# Substitutions in a minibinder against a DUF5615 domain-containing protein

The target is a DUF5615 domain-containing protein from a Chloroflexota bacterium.

Target sequence: MRFVLDESADARLLPHLNALGHDVTRLGTDYPLGLPDHRVLAVAHEEYRILITNDTDFGELVFHHRQPHSGVILFRLGSYVPLPIRIARLDDVLHRYSDHLEEFLVVTLQRIRVRGAPLR

Starting binder sequence: NEKEEEAEREAVELVEEVSEERGISIKEAYEIFLKLYNHIEAQGYSLAVAMPYIRKLMLKNKKDADKLIELFDKAKEMGEIDPAEAAQ

The predicted pose of the binder on its target:
Amino acid sequence: MRFVLDESADARLLPHLNALGHDVTRLGTDYPLGLPDHRVLAVAHEEYRILITNDTDFGELVFHHRQPHSGVILFRLGSYVPLPIRIARLDDVLHRYSDHLEEFLVVTLQRIRVRGAPLR
Amino acid sequence: NEKEEEAEREAVELVEEVSEERGISIKEAYEIFLKLYNHIEAQGYSLAVAMPYIRKLMLKNKKDADKLIELFDKAKEMGEIDPAEAAQ
Repeated sequence: MRFVLDESADARLLPHLNALGHDVTRLGTDYPLGLPDHRVLAVAHEEYRILITNDTDFGELVFHHRQPHSGVILFRLGSYVPLPIRIARLDDVLHRYSDHLEEFLVVTLQRIRVRGAPLR
Repeated sequence: NEKEEEAEREAVELVEEVSEERGISIKEAYEIFLKLYNHIEAQGYSLAVAMPYIRKLMLKNKKDADKLIELFDKAKEMGEIDPAEAAQ
């Protein structure tokens, strides 16, 4: 699968996804730093990439402004959550929500939910 | 809410504590926690309400998730678990 991590995402998720055989790009490495959120989401969609982010502002872009996307995984984990748990949550998304990866997924410590299922 | 956020912090602390105590990885301890919690949540309990019971079970018993689920269900049948603050 194809992913892009924005600046807010834990960069250590990138080598994990690569080890699983996925195509992963990252803001600041494969794209300019400091892109506004609407440009980040647009670039992800243009390249058919699932966006991985910690930034709740993408919810407003998708649901209030109806910006198109190819999937968003929003991590709502506190800064105290260590990498092994973040990896476990990502693995759970990819394994248990594989049919929902083009939707907007919100990931917490205890739950994964599909936000605002699209009419399309 | 503040109670759910506090419960999430307590859950991470518990996972780290169980990992150290049992000599298993944080990922393994987290998988035990999550399987147990998913079972409890399916019965209508929020994380904040469930957290004291999960902590007791995981710290007092070096058992796999299936056994801890069995212990939780038994305690519930005996009236030892209070559902009063369970989220709707």

All structures and outcomes here are computed predictions of the interface, with no experiment behind them.

## Trial 1: Tyr30→Phe

Tyr30, on the binder's second helix, lies against the target's Ile85, Ala88, Arg89 and Leu109, hydrogen bonding to Arg89 and the Leu109 backbone. The predicted effect of removing its hydroxyl is strongly positive, and the variant becomes the parent sequence.

Phe30 keeps the same neighbours without the hydrogen bonds. In this largely hydrophobic site, those bonds may not have repaid the cost of burying a polar group.

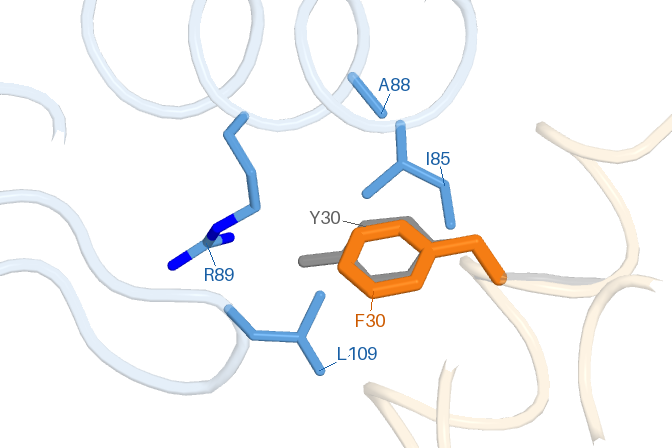
Tyr30→Phe, with the old side chain in gray, the new one in orange, and target residues Ile85, Ala88, Arg89 and Leu109 in blue. In every panel, a dashed line is a polar contact in that particular model; the text goes by what most predictions agree on, which may be fewer bonds.

## Trial 2: Asn38→His

Further along helix 2, Asn38 only grazes the target's Gln110. Histidine has a neutral predicted effect, so the parent sequence stands. His38 does hydrogen bond to the Gln110 backbone, but perhaps merely replaces a bond to water.

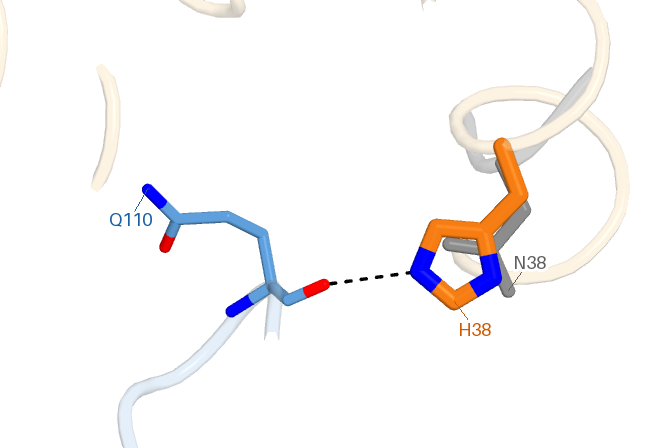
Asn38→His beside the target's Gln110.

## Trial 3: Glu8→Arg/Phe30→Tyr

Glu8, on binder helix 1, rests on the target's Leu109 and hydrogen bonds to Gln110, while Phe30 sits among Ile85, Ala88, Arg89 and Leu109. Together the substitutions have a strongly negative predicted effect and are dropped.

The binder can no longer be placed reliably, so there are no new contacts to interpret. Restoring the hydroxyl probably contributes, given trial 1, but the arginine's share cannot be separated.

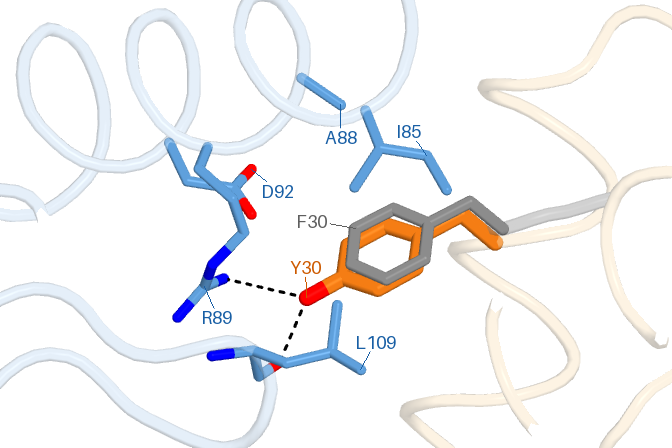
Phe30→Tyr with target residues Ile85, Ala88, Arg89, Asp92 and Leu109.

## Trial 4: Val15→Phe

Val15, on helix 1, just reaches the target's Ile85. With phenylalanine the predicted effect is negative, and valine stays.

The ring meets Ile85 and Leu109, and binder Glu8 gains contacts with the target's Gly78 and Tyr80. However, binder Val12 leaves Leu109, Ile26 leaves Pro84, and Lys27 loses its salt bridge to Asp91. The added bulk seems to shift the binder out of its earlier fit.

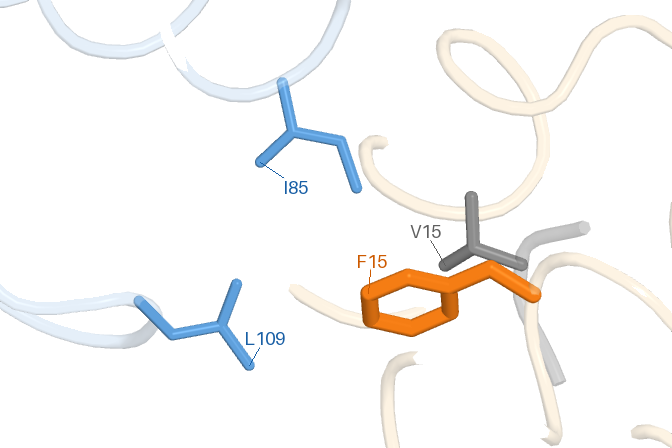
Val15→Phe with the target's Ile85 and Leu109.

## Trial 5: Glu8→Gln

Binder Glu8, which contacts the target's Leu109 and Gln110, becomes its uncharged amide. The predicted effect is positive, and Gln8 joins the parent sequence.

Glutamine keeps both the packing against Leu109 and the hydrogen bond to Gln110, so the contacts do not explain the gain. A neutral group may simply be easier to shield from water beside a leucine.

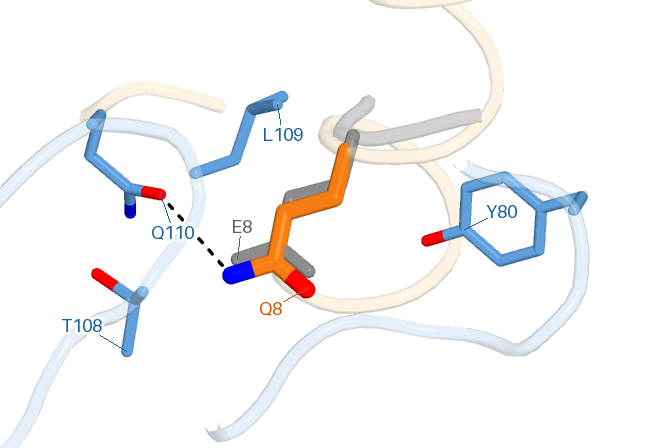
Glu8→Gln with target residues Tyr80, Thr108, Leu109 and Gln110.

## Trial 6: Val12→Arg

In the parent sequence, Val12 of helix 1 nestles against the target's Tyr80, Ile85 and Leu109. Arginine has a strongly negative predicted effect and is discarded. No dependable binding geometry emerges, plausibly because a long, charged side chain cannot fit a compact hydrophobic site.

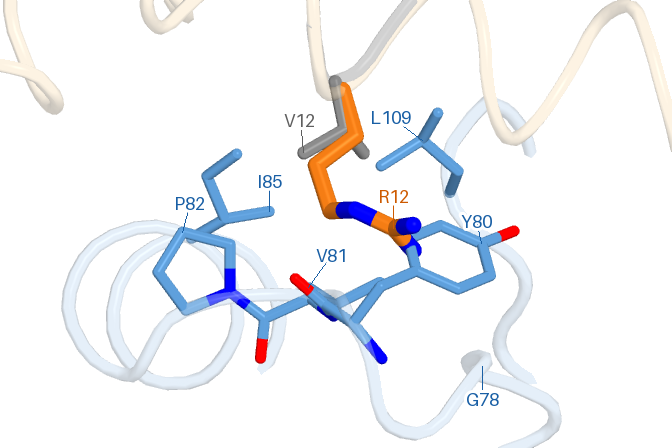
Val12→Arg laid onto the earlier design's pose, with target residues Gly78, Tyr80, Val81, Pro82, Ile85 and Leu109.

## Trial 7: Ile26→Val

Ile26, on helix 2, covers the target's Pro84 and Ile85. Shortening it by one carbon is neutral in predicted effect, and isoleucine remains. Valine reaches both residues too, suggesting that the extra carbon adds little.

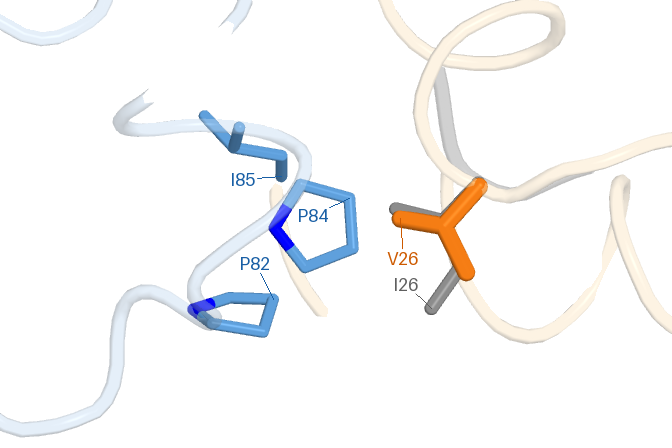
Ile26→Val with the target's Pro82, Pro84 and Ile85.

## Trial 8: Glu16→Lys/Asn38→His

Glu16 on helix 1 brushes the target's Pro82, and Asn38 on helix 2 has similarly faint contact with Gln110. For the pair, the predicted effect is positive, and both are carried forward.

Lys16 lies against Pro82, probably through its aliphatic stem, and His38 bonds to the Gln110 backbone. Histidine alone was neutral in an earlier background, which points toward the lysine, although the two may act together.

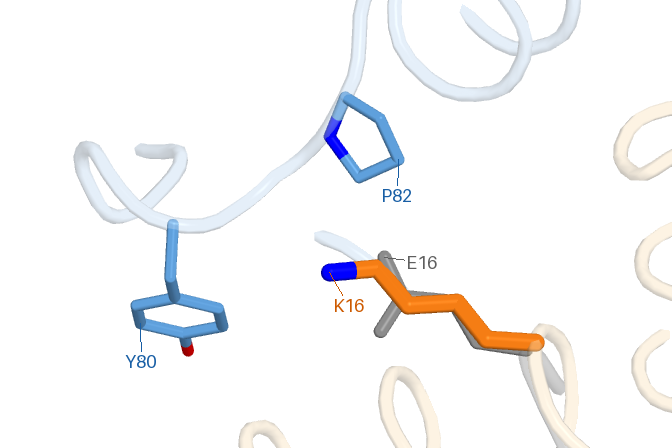
Glu16→Lys with the target's Tyr80 and Pro82.

## Trial 9: Phe30→Val

Valine replaces the binder ring that spans the target's Ile85, Ala88, Arg89 and Leu109. The predicted effect is strongly negative, so Phe30 stays. The binder's placement becomes uncertain; valine is presumably too short to bridge the target's helix and the loop carrying Leu109.

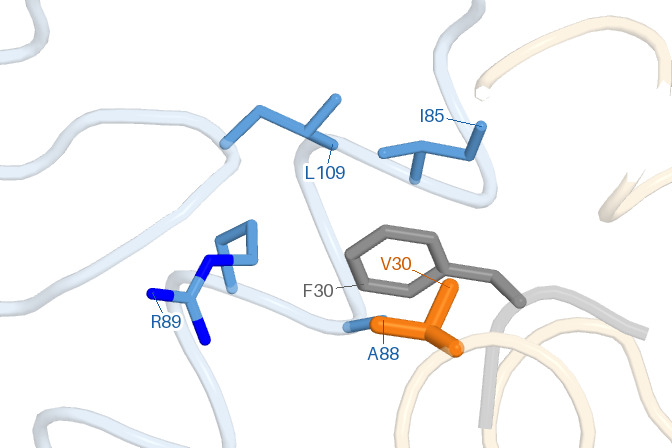
Phe30→Val with target residues Ile85, Ala88, Arg89 and Leu109.

## Trial 10: Phe30→Tyr

The same ring, amid the same neighbours, now regains its hydroxyl with no accompanying substitution. This has a strongly negative predicted effect and is not kept.

Tyr30 retains the packing and again hydrogen bonds to the target's Arg89 and Leu109 backbone, while binder Val12 loses touch with Ile85. Accommodating the hydroxyl may cost both desolvation and nearby packing. Extra hydrogen bonds need not make a better modelled interface.

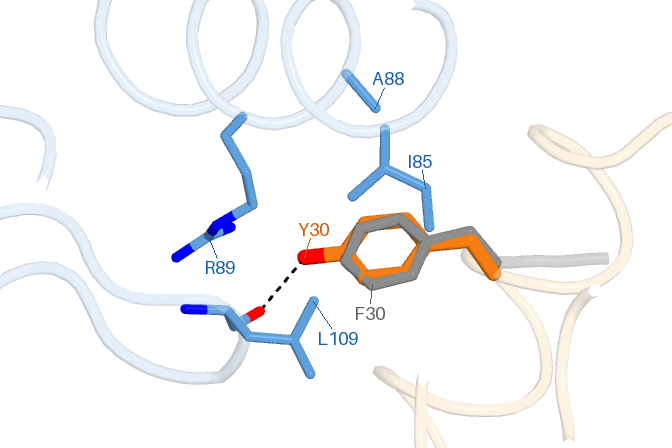
Phe30→Tyr with target residues Ile85, Ala88, Arg89 and Leu109.

## Trial 11: Leu34→Phe

Leu34, a helical turn beyond Phe30, leans on the target's Gln110. For phenylalanine the predicted effect is strongly negative, leaving the parent sequence unchanged.

Phe34 touches Arg89 as well as Gln110, and binder Gln8 gains packing against Gln110. These added contacts do not account for the result, though the rigid ring may be crowded here.

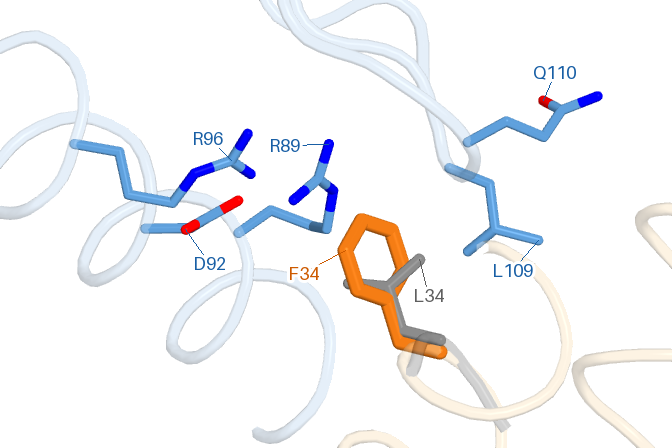
Leu34→Phe with target residues Arg89, Asp92, Arg96, Leu109 and Gln110.

## Trial 12: Lys16→Asn

Binder Lys16, lying against the target's Pro82, becomes asparagine. The predicted effect is negative, and lysine is retained. Asn16 hardly reaches the proline, much like the original glutamate, which supports the idea that lysine's long stem is useful.

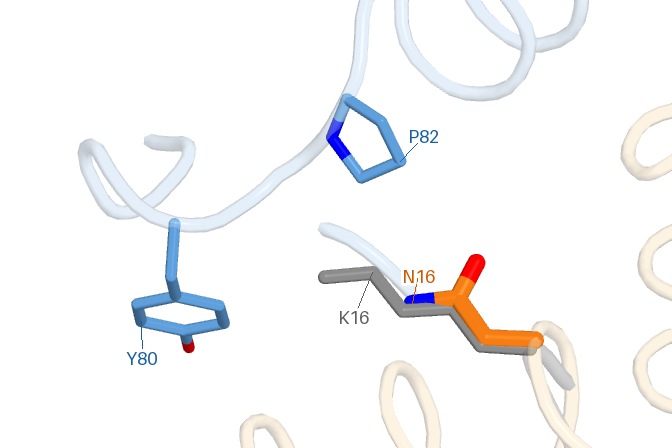
Lys16→Asn with the target's Tyr80 and Pro82.

## Trial 13: Leu34→Arg

Binder Leu34, next to the target's Gln110, is exchanged for a positively charged residue. The predicted effect is strongly negative, so leucine stays.

Arg34 forms a salt bridge with the target's Asp92 but comes close to Arg89 and Arg96, and binder His38 loses its bond to the Gln110 backbone. Repulsion probably outweighs the new ion pair. Since uncharged phenylalanine also fared badly, size may matter too.

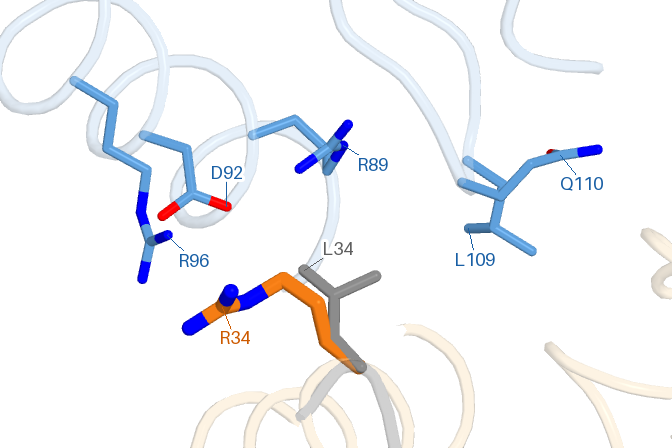
Leu34→Arg with target residues Arg89, Asp92, Arg96, Leu109 and Gln110.

## Trial 14: Phe30→Met

A flexible hydrophobic chain replaces binder Phe30 among the target's Ile85, Ala88, Arg89 and Leu109. Its predicted effect is strongly negative, and it is set aside.

Met30 holds Ile85 and Leu109 but misses Ala88 and Arg89. Elsewhere, binder Val15 settles against Ile85 and Lys16 comes off Pro82. Hydrophobicity alone seems insufficient without the ring's breadth.

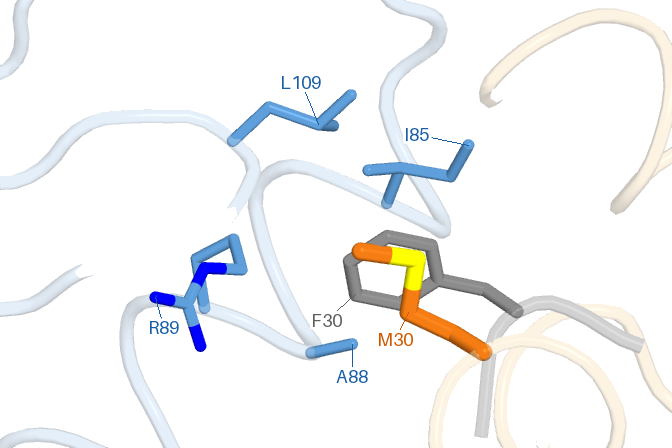
Phe30→Met with target residues Ile85, Ala88, Arg89 and Leu109.

## Trial 15: Glu4→Lys

Early in helix 1, Glu4 of the parent sequence hydrogen bonds to the target's Gln110. Reversing its charge has a strongly negative predicted effect, and glutamate remains. Lys4 loses the bond and only skims Gln110; the target's neighbouring Arg111 may also disfavor a positive charge.

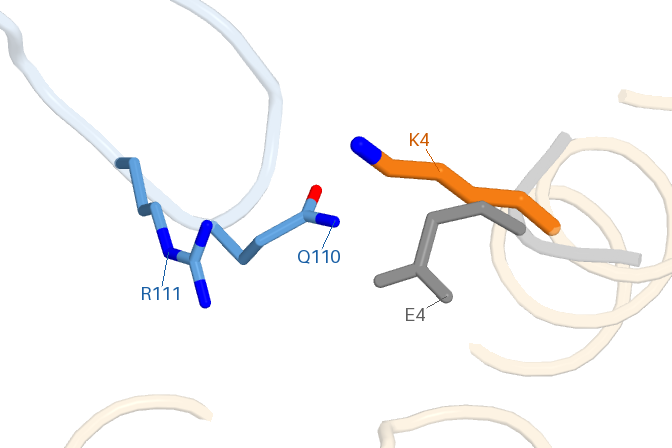
Glu4→Lys with the target's Gln110 and Arg111.

## Trial 16: Ile26→Asn

Binder Ile26, over the target's Pro84 and Ile85, becomes a polar residue of similar size. The predicted effect is strongly negative, and the substitution is dropped.

Asn26 keeps only Pro84, and binder Val12 also loses Ile85. An amide is probably a poor cover for this nonpolar surface.

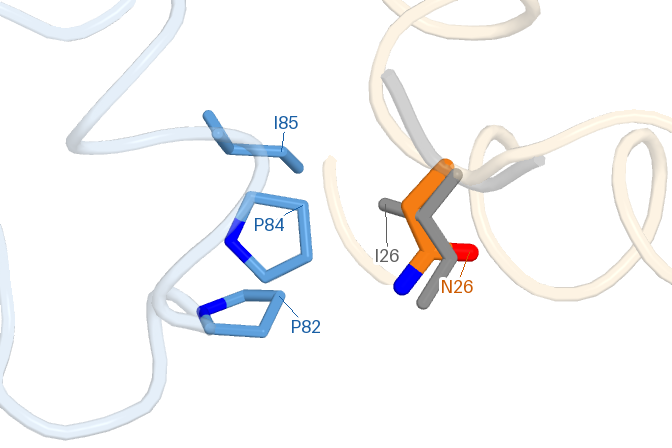
Ile26→Asn with the target's Pro82, Pro84 and Ile85.

## Trial 17: Ile26→Val

Valine again replaces the isoleucine facing the target's Pro84 and Ile85, now in a binder carrying Lys16 and His38. The predicted effect is neutral, and the parent sequence stands. Both contacts persist, suggesting that nonpolar character matters more here than exact length.

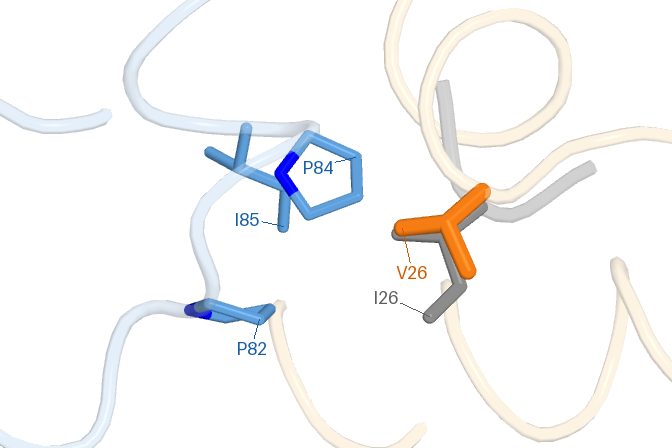
Ile26→Val beside target residues Pro82, Pro84 and Ile85.

## What this target wants from a binder

The best design carries Glu8→Gln/Glu16→Lys/Tyr30→Phe/Asn38→His. Its interface is modelled with confidence and predicted to be far better than the starting one.

Final sequence: NEKEEEAQREAVELVKEVSEERGISIKEAFEIFLKLYHHIEAQGYSLAVAMPYIRKLMLKNKKDADKLIELFDKAKEMGEIDPAEAAQ

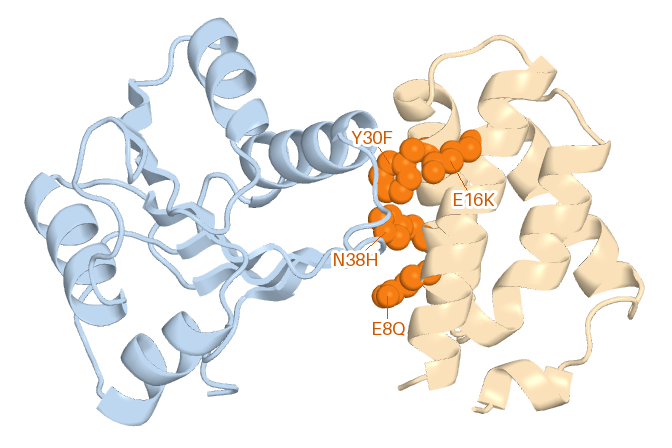
The final complex, with the target in pale blue, the binder in pale orange, and side chains that differ from the start as orange spheres.

The predictions favor a close hydrophobic fit around the target's Ile85 and Leu109. Binder position 30 does best with phenylalanine, while tyrosine, methionine and valine all fall far short. Beside it, they favor valine at 12 and either isoleucine or valine at 26, and disfavor arginine at 12, asparagine at 26 and a bulky ring at 15.

Around the target's Gln110, they favor hydrogen bonds from binder Glu4 and an uncharged Gln8, along with leucine at 34. Lysine at 4 and phenylalanine or arginine at 34 are predicted to be costly. His38 adds a backbone hydrogen bond but shows no benefit alone. At position 16, lysine appears to suit the target's Pro82.

Binder Arg9, Lys27 and Tyr37 complete the modelled interface, with Arg9 on Tyr80, Lys27 on Ala88 and Asp91, and Tyr37 on Gln110, although no trial tests them. Overall, the predictions favor preserving the nonpolar fit over adding contacts that disturb it.